Interviewer: The target is hemoglobin from Betaproteobacteria: MSSNAIFFGWNRSLPGRERLSAEHFQEFVQYLAALQLRGSIDGFEPVFLEPHGGDLNGFILIRGEQAKLDALQASDDWVTHMTRAMLHLDGSGVARALTGDLVHGRMALWTGLIPSS

The starting nanobody, numbered sequentially rather than by an antibody scheme, is: QVQLVESGGGLVQPGGSLRLSCAASGFTISKNVMSWVRQAPGEGFEWVSSITPYGTVEDGDSAKGRFTTSRDDAKNTLYLQMSNLQPEDTGVYYCATYDQVSFFVNSFSWGQGTQVTVSS

The predicted pose of the binder on its target:
Amino acid sequence: MSSNAIFFGWNRSLPGRERLSAEHFQEFVQYLAALQLRGSIDGFEPVFLEPHGGDLNGFILIRGEQAKLDALQASDDWVTHMTRAMLHLDGSGVARALTGDLVHGRMALWTGLIPSS
Amino acid sequence: QVQLVESGGGLVQPGGSLRLSCAASGFTISKNVMSWVRQAPGEGFEWVSSITPYGTVEDGDSAKGRFTTSRDDAKNTLYLQMSNLQPEDTGVYYCATYDQVSFFVNSFSWGQGTQVTVSS
């Protein structure tokens, strides 16, 4: 199964943990930047959502080759970062994702599986 | 303003050693991931090593077993101790950090580099 991205999303800081979240966010971005420099990922994009009343208020899309992203998610450094995030973030989670040309391929598969009426 | 100044390069014989320095200003190196990269003549950039705020060092294939990355927090200076240098290590060595002080552009900041030449 092909994927070329990791979606890391969260709702907001746990009450009283906002400074920890700000400090960890800076550290995590530095970590991702180092991964990009050494070729473990192709890039990353942090996104903050404007207030909208929902349960997703920020995310980082991390792009790369599937095998490298799988190895990253198994690494001690990644697991440590995700575990630290759970100590100060509400609603945090990680999902495999696909972008670009892979979306076109998945849509073709999905369309081809639509039952005939 | 983030500034990075590399020094310590030079001409050395095969098997020799050099210690590169990267003096940083405008930010605190102990709060940032710091990296060494190099560029051989006619080649693209190659990642050499990184050091995290916690002091953990990650080495690239070219650095393993031969180069040691460290920092002096009091001097705000990053170091690369290179040993057993070979002609393939010839190139310009840069230190780099991911610049987060600009809301308009988030990108790596680099120094001007220091030339390392390994030849007999």

Designer: All structures and binding effects here are computed predictions, not experimental findings.

Interviewer: Is the nanobody change p.Tyr98Leu enhancing, neutral or detrimental for affinity?

Designer: Detrimental, by prediction. In the parent, the best design so far, Tyr98 of CDR3 lies against the target's Val29, Ala33 and Phe44, and hydrogen-bonds to its Gln30 through the backbone. With leucine, no reliable binding arrangement emerges. It is hydrophobic too, but probably cannot cover that patch as a broad ring does.

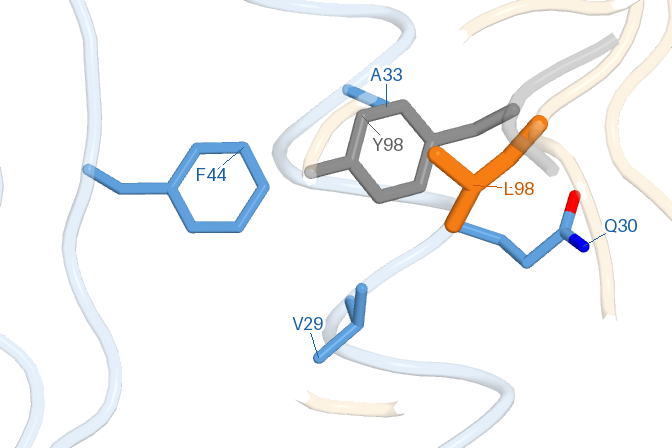
The p.Tyr98Leu change near Val29, Gln30, Ala33 and Phe44, with the old side chain gray, the new one orange and target residues blue. Each close-up shows one of several predicted models, with close polar atoms joined by dashes; some don't hold up in repeat predictions, and the text doesn't count them.

Interviewer: Is p.Asn32Leu/p.Tyr98Lys a stronger or weaker binder than the parent?

Designer: Weaker, as modelled, and its placement is uncertain. Asn32 in CDR1 touches and hydrogen-bonds to the target's Gln30, a bond leucine's side chain cannot make. Lysine meanwhile brings charge to a nonpolar patch. Either could be responsible.

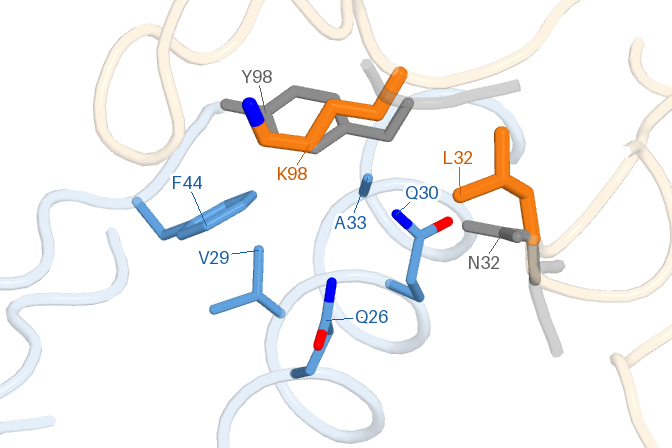
The p.Asn32Leu/p.Tyr98Lys changes near target Gln26, Val29, Gln30, Ala33 and Phe44.

Interviewer: Is p.Asn32Ala worth synthesizing for tighter binding?

Designer: No, it is expected to bind worse, and the complex is poorly defined. Alanine is probably too small to replace asparagine's contact with the target's Gln30.

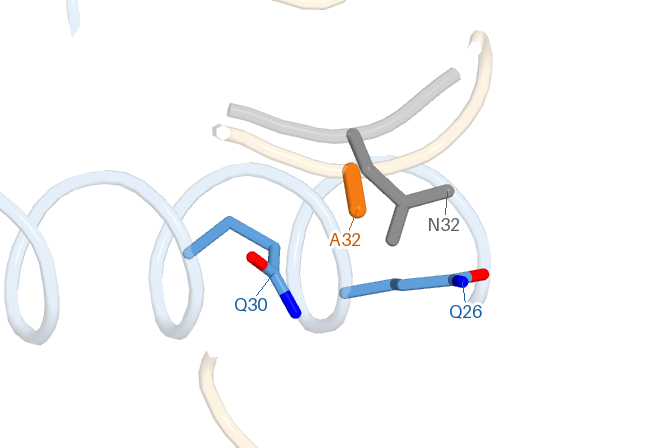
The p.Asn32Ala change near target Gln26 and Gln30.

Interviewer: Does p.Tyr98Arg improve binding, or is it a liability?

Designer: It's a predicted liability, with no dependable docking. Arginine has length and a flat tip, but its charge seems a poor match for the target's Val29, Ala33 and Phe44.

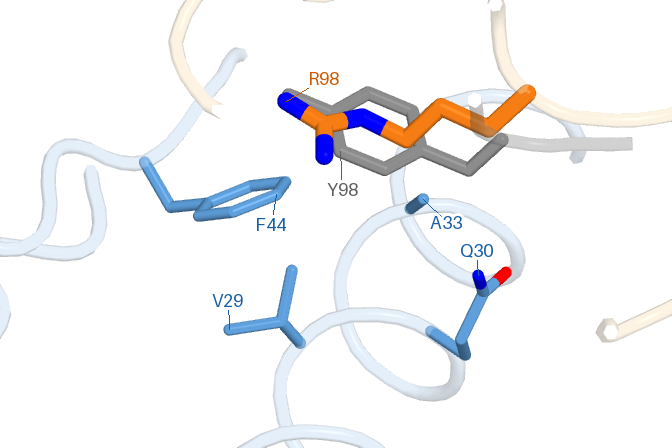
The p.Tyr98Arg change near target Val29, Gln30, Ala33 and Phe44.

Interviewer: Would you expect p.Glu58Asn to destabilise the complex?

Designer: Yes, it is predicted to, and the binding position becomes unclear. Glu58 in CDR2 forms a salt bridge with the target's Arg38, while sitting near its like-charged Asp77. Neutral asparagine gives up both attraction and repulsion, so I infer the attraction matters more.

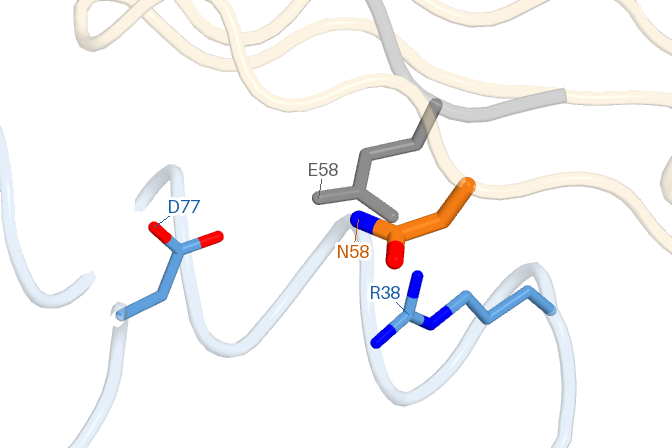
The p.Glu58Asn change near target Arg38 and Asp77.

Interviewer: Does p.Glu58Asp/p.Gln100Ser reduce affinity?

Designer: No, computed affinity seems steady. Aspartate keeps the bridge to the target's Arg38, here without crowding Asp77. In CDR3, Gln100 rests against the target's Val29 and hydrogen-bonds to Gln30, whereas serine only grazes those two and Gln26. The changes could each be harmless, or could cancel. The parent stays.

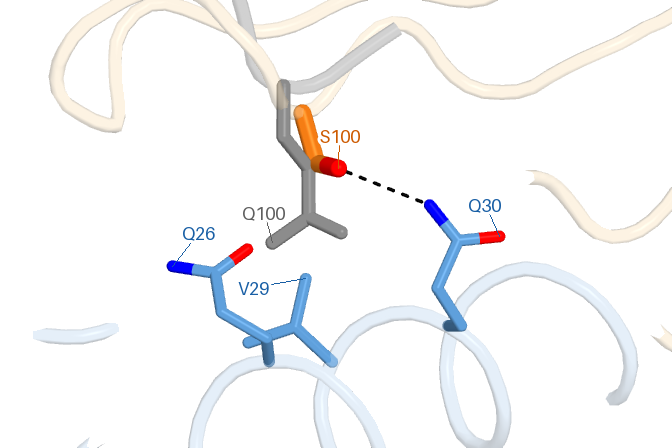
The p.Gln100Ser change near target Gln26, Val29 and Gln30.

Interviewer: How would you classify p.Tyr54Phe/p.Phe108Leu?

Designer: Detrimental in the prediction, with no trustworthy fit. Phenylalanine lacks the hydroxyl with which Tyr54 in CDR2 can hydrogen-bond to the target's Glu27. Leucine replaces the CDR3 ring covering the target's Ala33 and Leu37. I cannot separate those effects.

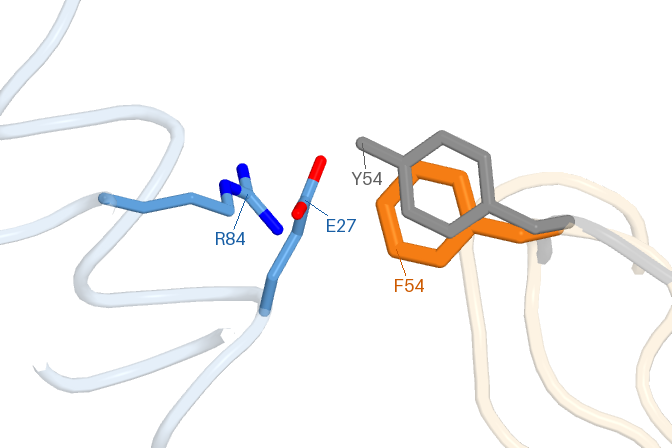
The p.Tyr54Phe change, laid onto the parent's pose, near target Glu27 and Arg84.

Interviewer: Is p.Gln100Ser alone stronger or weaker?

Designer: Neither, it is predicted to be about on par. Serine trades glutamine's contacts with the target's Val29 and Gln30 for a hydrogen bond to Gln26, and the binder's Phe108 gains contact with target Gln36. This suggests p.Glu58Asp is also roughly neutral in the earlier pair. The parent is unchanged.

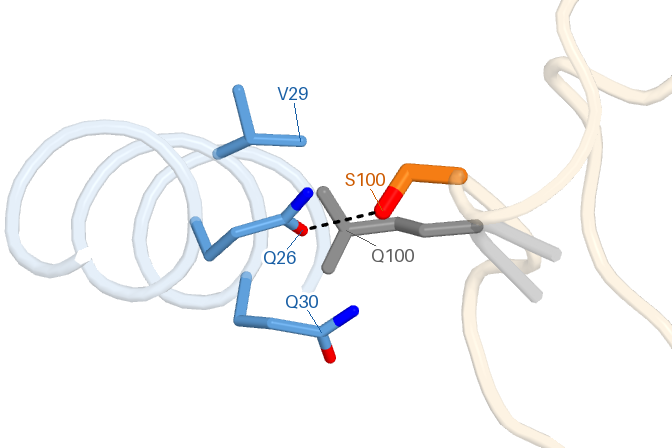
The p.Gln100Ser change beside target Gln26, Val29 and Gln30.

Interviewer: Is p.Asn32Tyr/p.Glu58Asp worth making?

Designer: Yes, it is predicted to bind far better, and becomes the parent. Tyr32 lies against the target's Gln30 without asparagine's hydrogen bond, so that bond is dispensable. Asp58 retains the Arg38 bridge and remains near Asp77. Since aspartate looks neutral earlier, I suspect the ring's broad surface helps, though tyrosine is not tested alone.

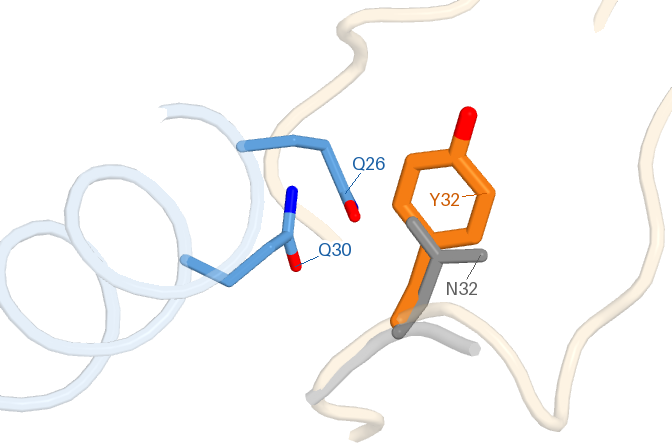
The p.Asn32Tyr change near target Gln26 and Gln30.

Interviewer: Is p.Ser35Ile/p.Tyr54Leu an improvement or a liability?

Designer: A large predicted liability, leaving the docking unresolved. Ser35 in CDR1 only brushes the target's Leu37, and branched isoleucine may not fit there. Leu54 cannot keep tyrosine's hydrogen bond to the target's Glu27. Either or both may matter.

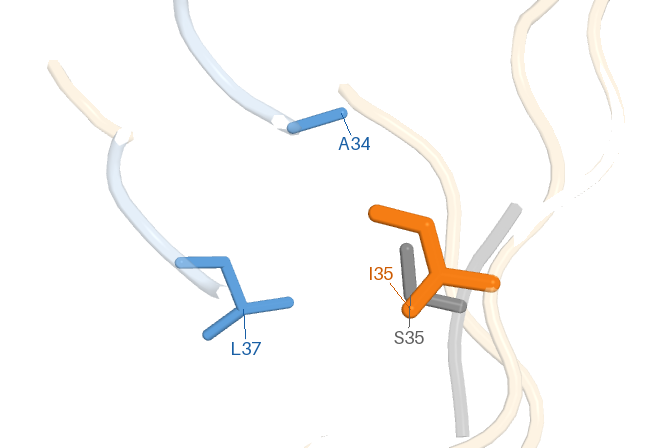
The p.Ser35Ile change near target Ala34 and Leu37.

Interviewer: Would p.Thr97Leu destabilise the complex?

Designer: Yes, greatly, according to the prediction. Thr97 in CDR3 skims the target's Gln30, and leucine makes no lasting contact. That small difference doesn't explain the result; perhaps threonine supports the loop's shape.

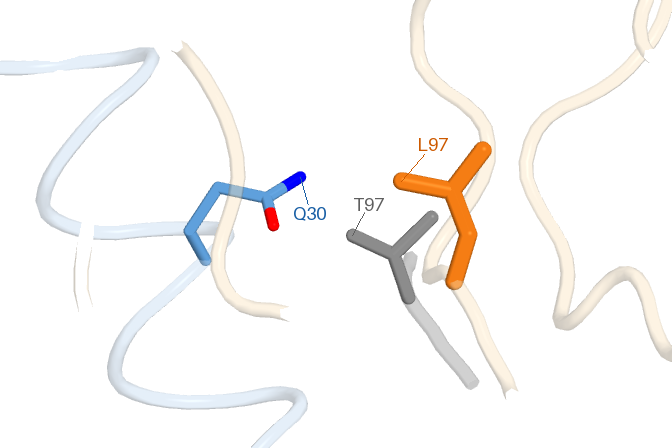
The p.Thr97Leu change near target Gln30.

Interviewer: Does p.Val33Ala/p.Tyr98Phe lower affinity?

Designer: Yes, predicted affinity falls sharply, with no settled binding mode. The binder's Val33, in CDR1, meets the target's Gln30 through close contact and a backbone hydrogen bond, and alanine offers less surface. Phe98 keeps the ring but drops the hydroxyl. Both look conservative, and neither can be blamed individually.

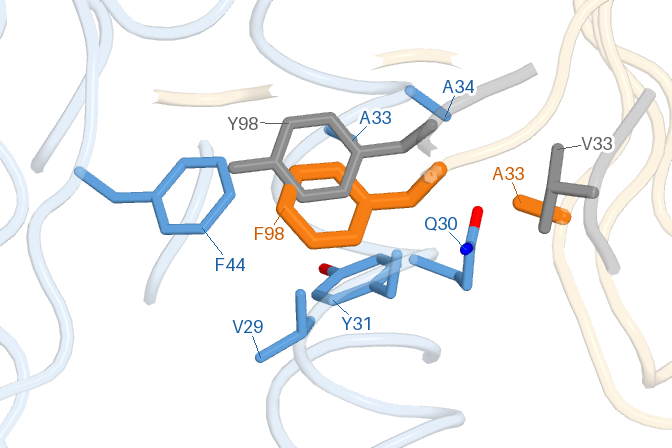
The p.Val33Ala/p.Tyr98Phe changes near target Val29, Gln30, Tyr31, Ala33, Ala34 and Phe44.

Interviewer: Is p.Gln100Ser/p.Phe108Tyr enhancing, neutral or detrimental?

Designer: Detrimental, as computed. Tyr108 keeps phenylalanine's contacts with the target's Ala33, Gln36 and Leu37, adding hydrogen bonds to Gln36 and the Ala33 backbone. Ser100 still bonds to target Gln30 but loses glutamine's packing there and at Val29. The binder's framework Val37 also loses touch with Leu37. The added bonds apparently don't repay the lost packing.

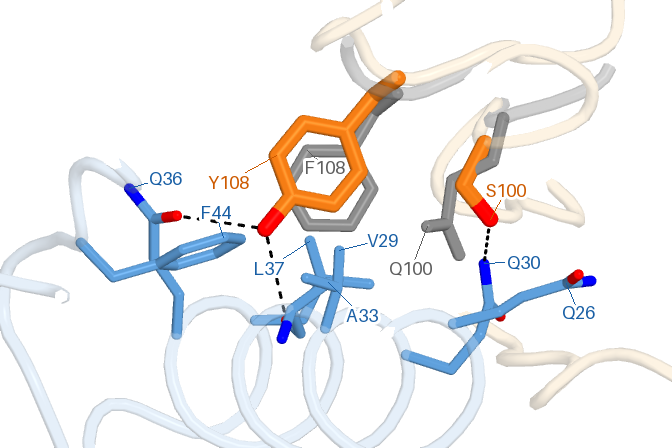
The p.Gln100Ser/p.Phe108Tyr changes near target Gln26, Val29, Gln30, Ala33, Gln36, Leu37 and Phe44.

Interviewer: Does p.Tyr98Lys/p.Phe108Tyr bind more strongly or more weakly?

Designer: Far more weakly, by prediction, and it cannot be placed reliably. Both original rings cover the target's Ala33 and its neighbours. Charge at binder position 98 is a plausible cause, as with arginine, but Tyr108 may contribute.

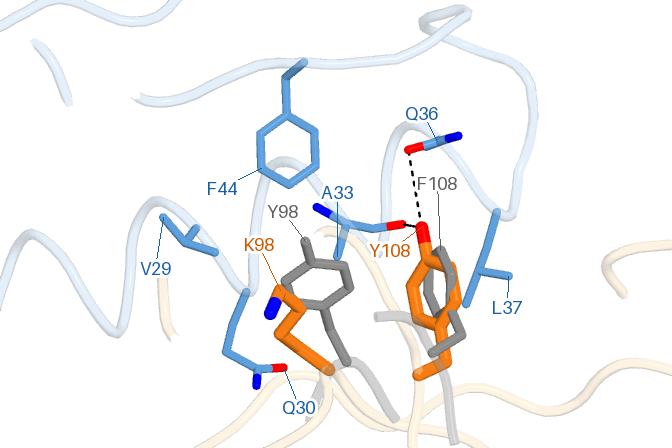
The p.Tyr98Lys/p.Phe108Tyr changes near target Val29, Gln30, Ala33, Gln36, Leu37 and Phe44.

Interviewer: Would p.Ala96Val be worth synthesizing?

Designer: Yes, it is expected to bind better, and is carried forward. Ala96, at the base of CDR3, hardly reaches the target's Leu37, while valine sits against it. The two extra methyl groups probably fill a gap beside this hydrophobic side chain.

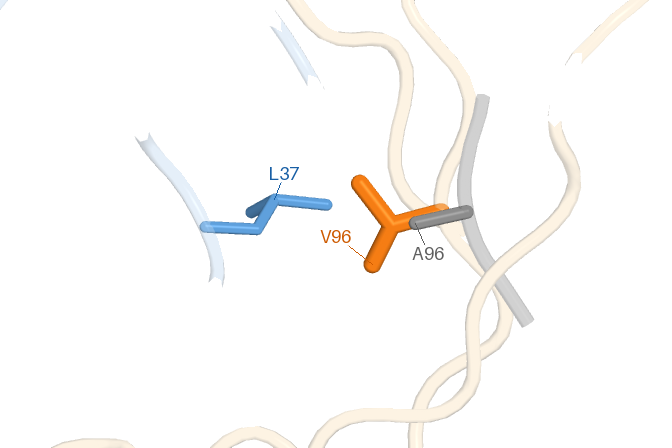
The p.Ala96Val change near target Leu37.

Interviewer: Does p.Tyr98Thr/p.Gln100Thr help or hurt?

Designer: It hurts predicted binding badly. Thr98 touches only the target's Gln30, giving up Val29, Ala33 and Phe44. Thr100 keeps none of glutamine's contacts with Gln26, Val29 and Gln30. The nanobody shifts, bringing its Phe103 against target Phe25, which apparently cannot compensate for the two shortened side chains.

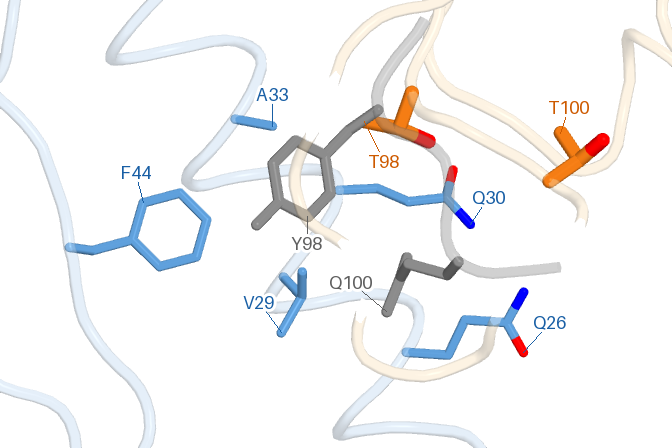
The p.Tyr98Thr/p.Gln100Thr changes near target Gln26, Val29, Gln30, Ala33 and Phe44.

Interviewer: Do you expect p.Ser35Ile/p.Val96Asn to destabilise the complex?

Designer: Yes, the predicted loss is large, and no convincing arrangement appears. Both positions face the target's Leu37. Asparagine puts a polar amide where valine makes hydrophobic contact, and isoleucine may crowd the space serine occupies. Their shares are unknown.

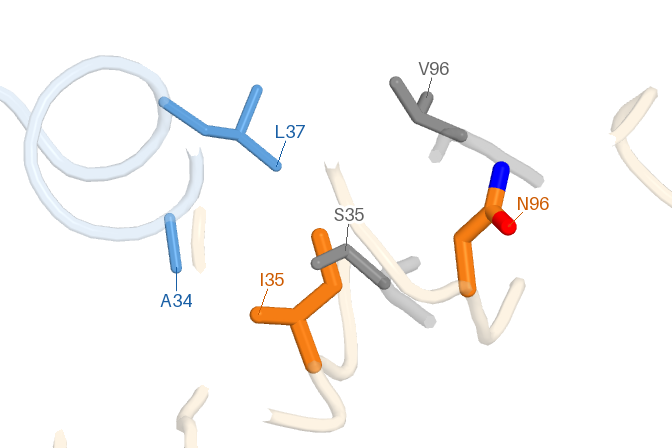
The p.Ser35Ile/p.Val96Asn changes near target Ala34 and Leu37.

Interviewer: Does p.Ile29Phe/p.Val105Gly reduce affinity?

Designer: No, modelled affinity increases, and this candidate becomes the parent. Neither position, 29 in CDR1 or 105 in CDR3, contacts the target consistently before or after. The binder's Gln100 gains a hydrogen bond to target Gln26, so the loops may settle differently, but the contacts don't reveal which change helps.

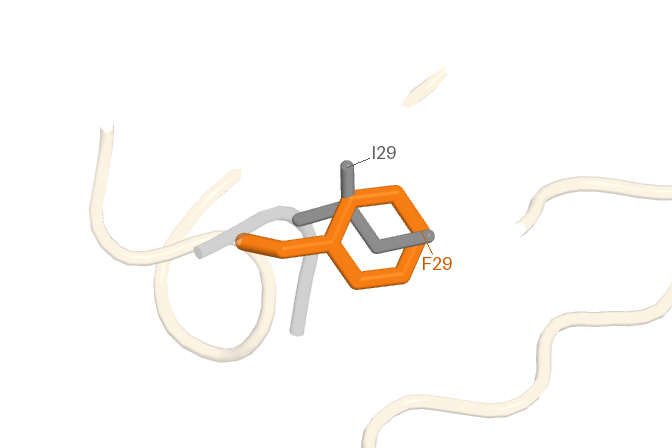
The p.Ile29Phe change, with no target residue close enough to be drawn.

Interviewer: Which design is best overall?

Designer: That one, carrying p.Ile29Phe/p.Asn32Tyr/p.Glu58Asp/p.Ala96Val/p.Val105Gly. It has a confidently modelled interface and is predicted to bind far better than the start: QVQLVESGGGLVQPGGSLRLSCAASGFTFSKYVMSWVRQAPGEGFEWVSSITPYGTVDDGDSAKGRFTTSRDDAKNTLYLQMSNLQPEDTGVYYCVTYDQVSFFGNSFSWGQGTQVTVSS

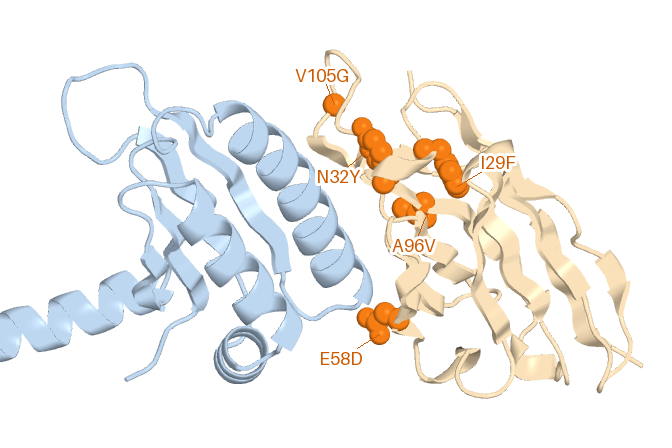
The final complex, with the target pale blue, the binder pale orange and side chains that differ from the start as orange spheres.

Interviewer: What does this target want from a binder?

Designer: The predictions favor close coverage of its helical surface from Gln26 to Arg38, plus Phe44 on a strand. On the binder, they favor Tyr98 over the target's Val29, Ala33 and Phe44, and Tyr32 and Val33 against its Gln30. The target's Leu37 suits hydrophobic neighbours: Val96, Phe108 and the framework's Val37 and Trp47.

Among polar contacts, they favor an acid at binder position 58 for the target's Arg38, Tyr54 for its Glu27, and Gln100 for its Gln26 and Gln30, although serine is tolerated there in the starting design. The binder's Phe29 and Gly105 are favored as a pair, for unclear reasons.

They argue against smaller or charged replacements for Tyr98, alanine at 32, a neutral residue at 58 and leucine at 97. Isoleucine at 35 and replacements for Tyr54 or Phe108 are suspect, though seen only in combinations. Extra hydrogen bonds appear to be no guarantee of a gain when packing is lost.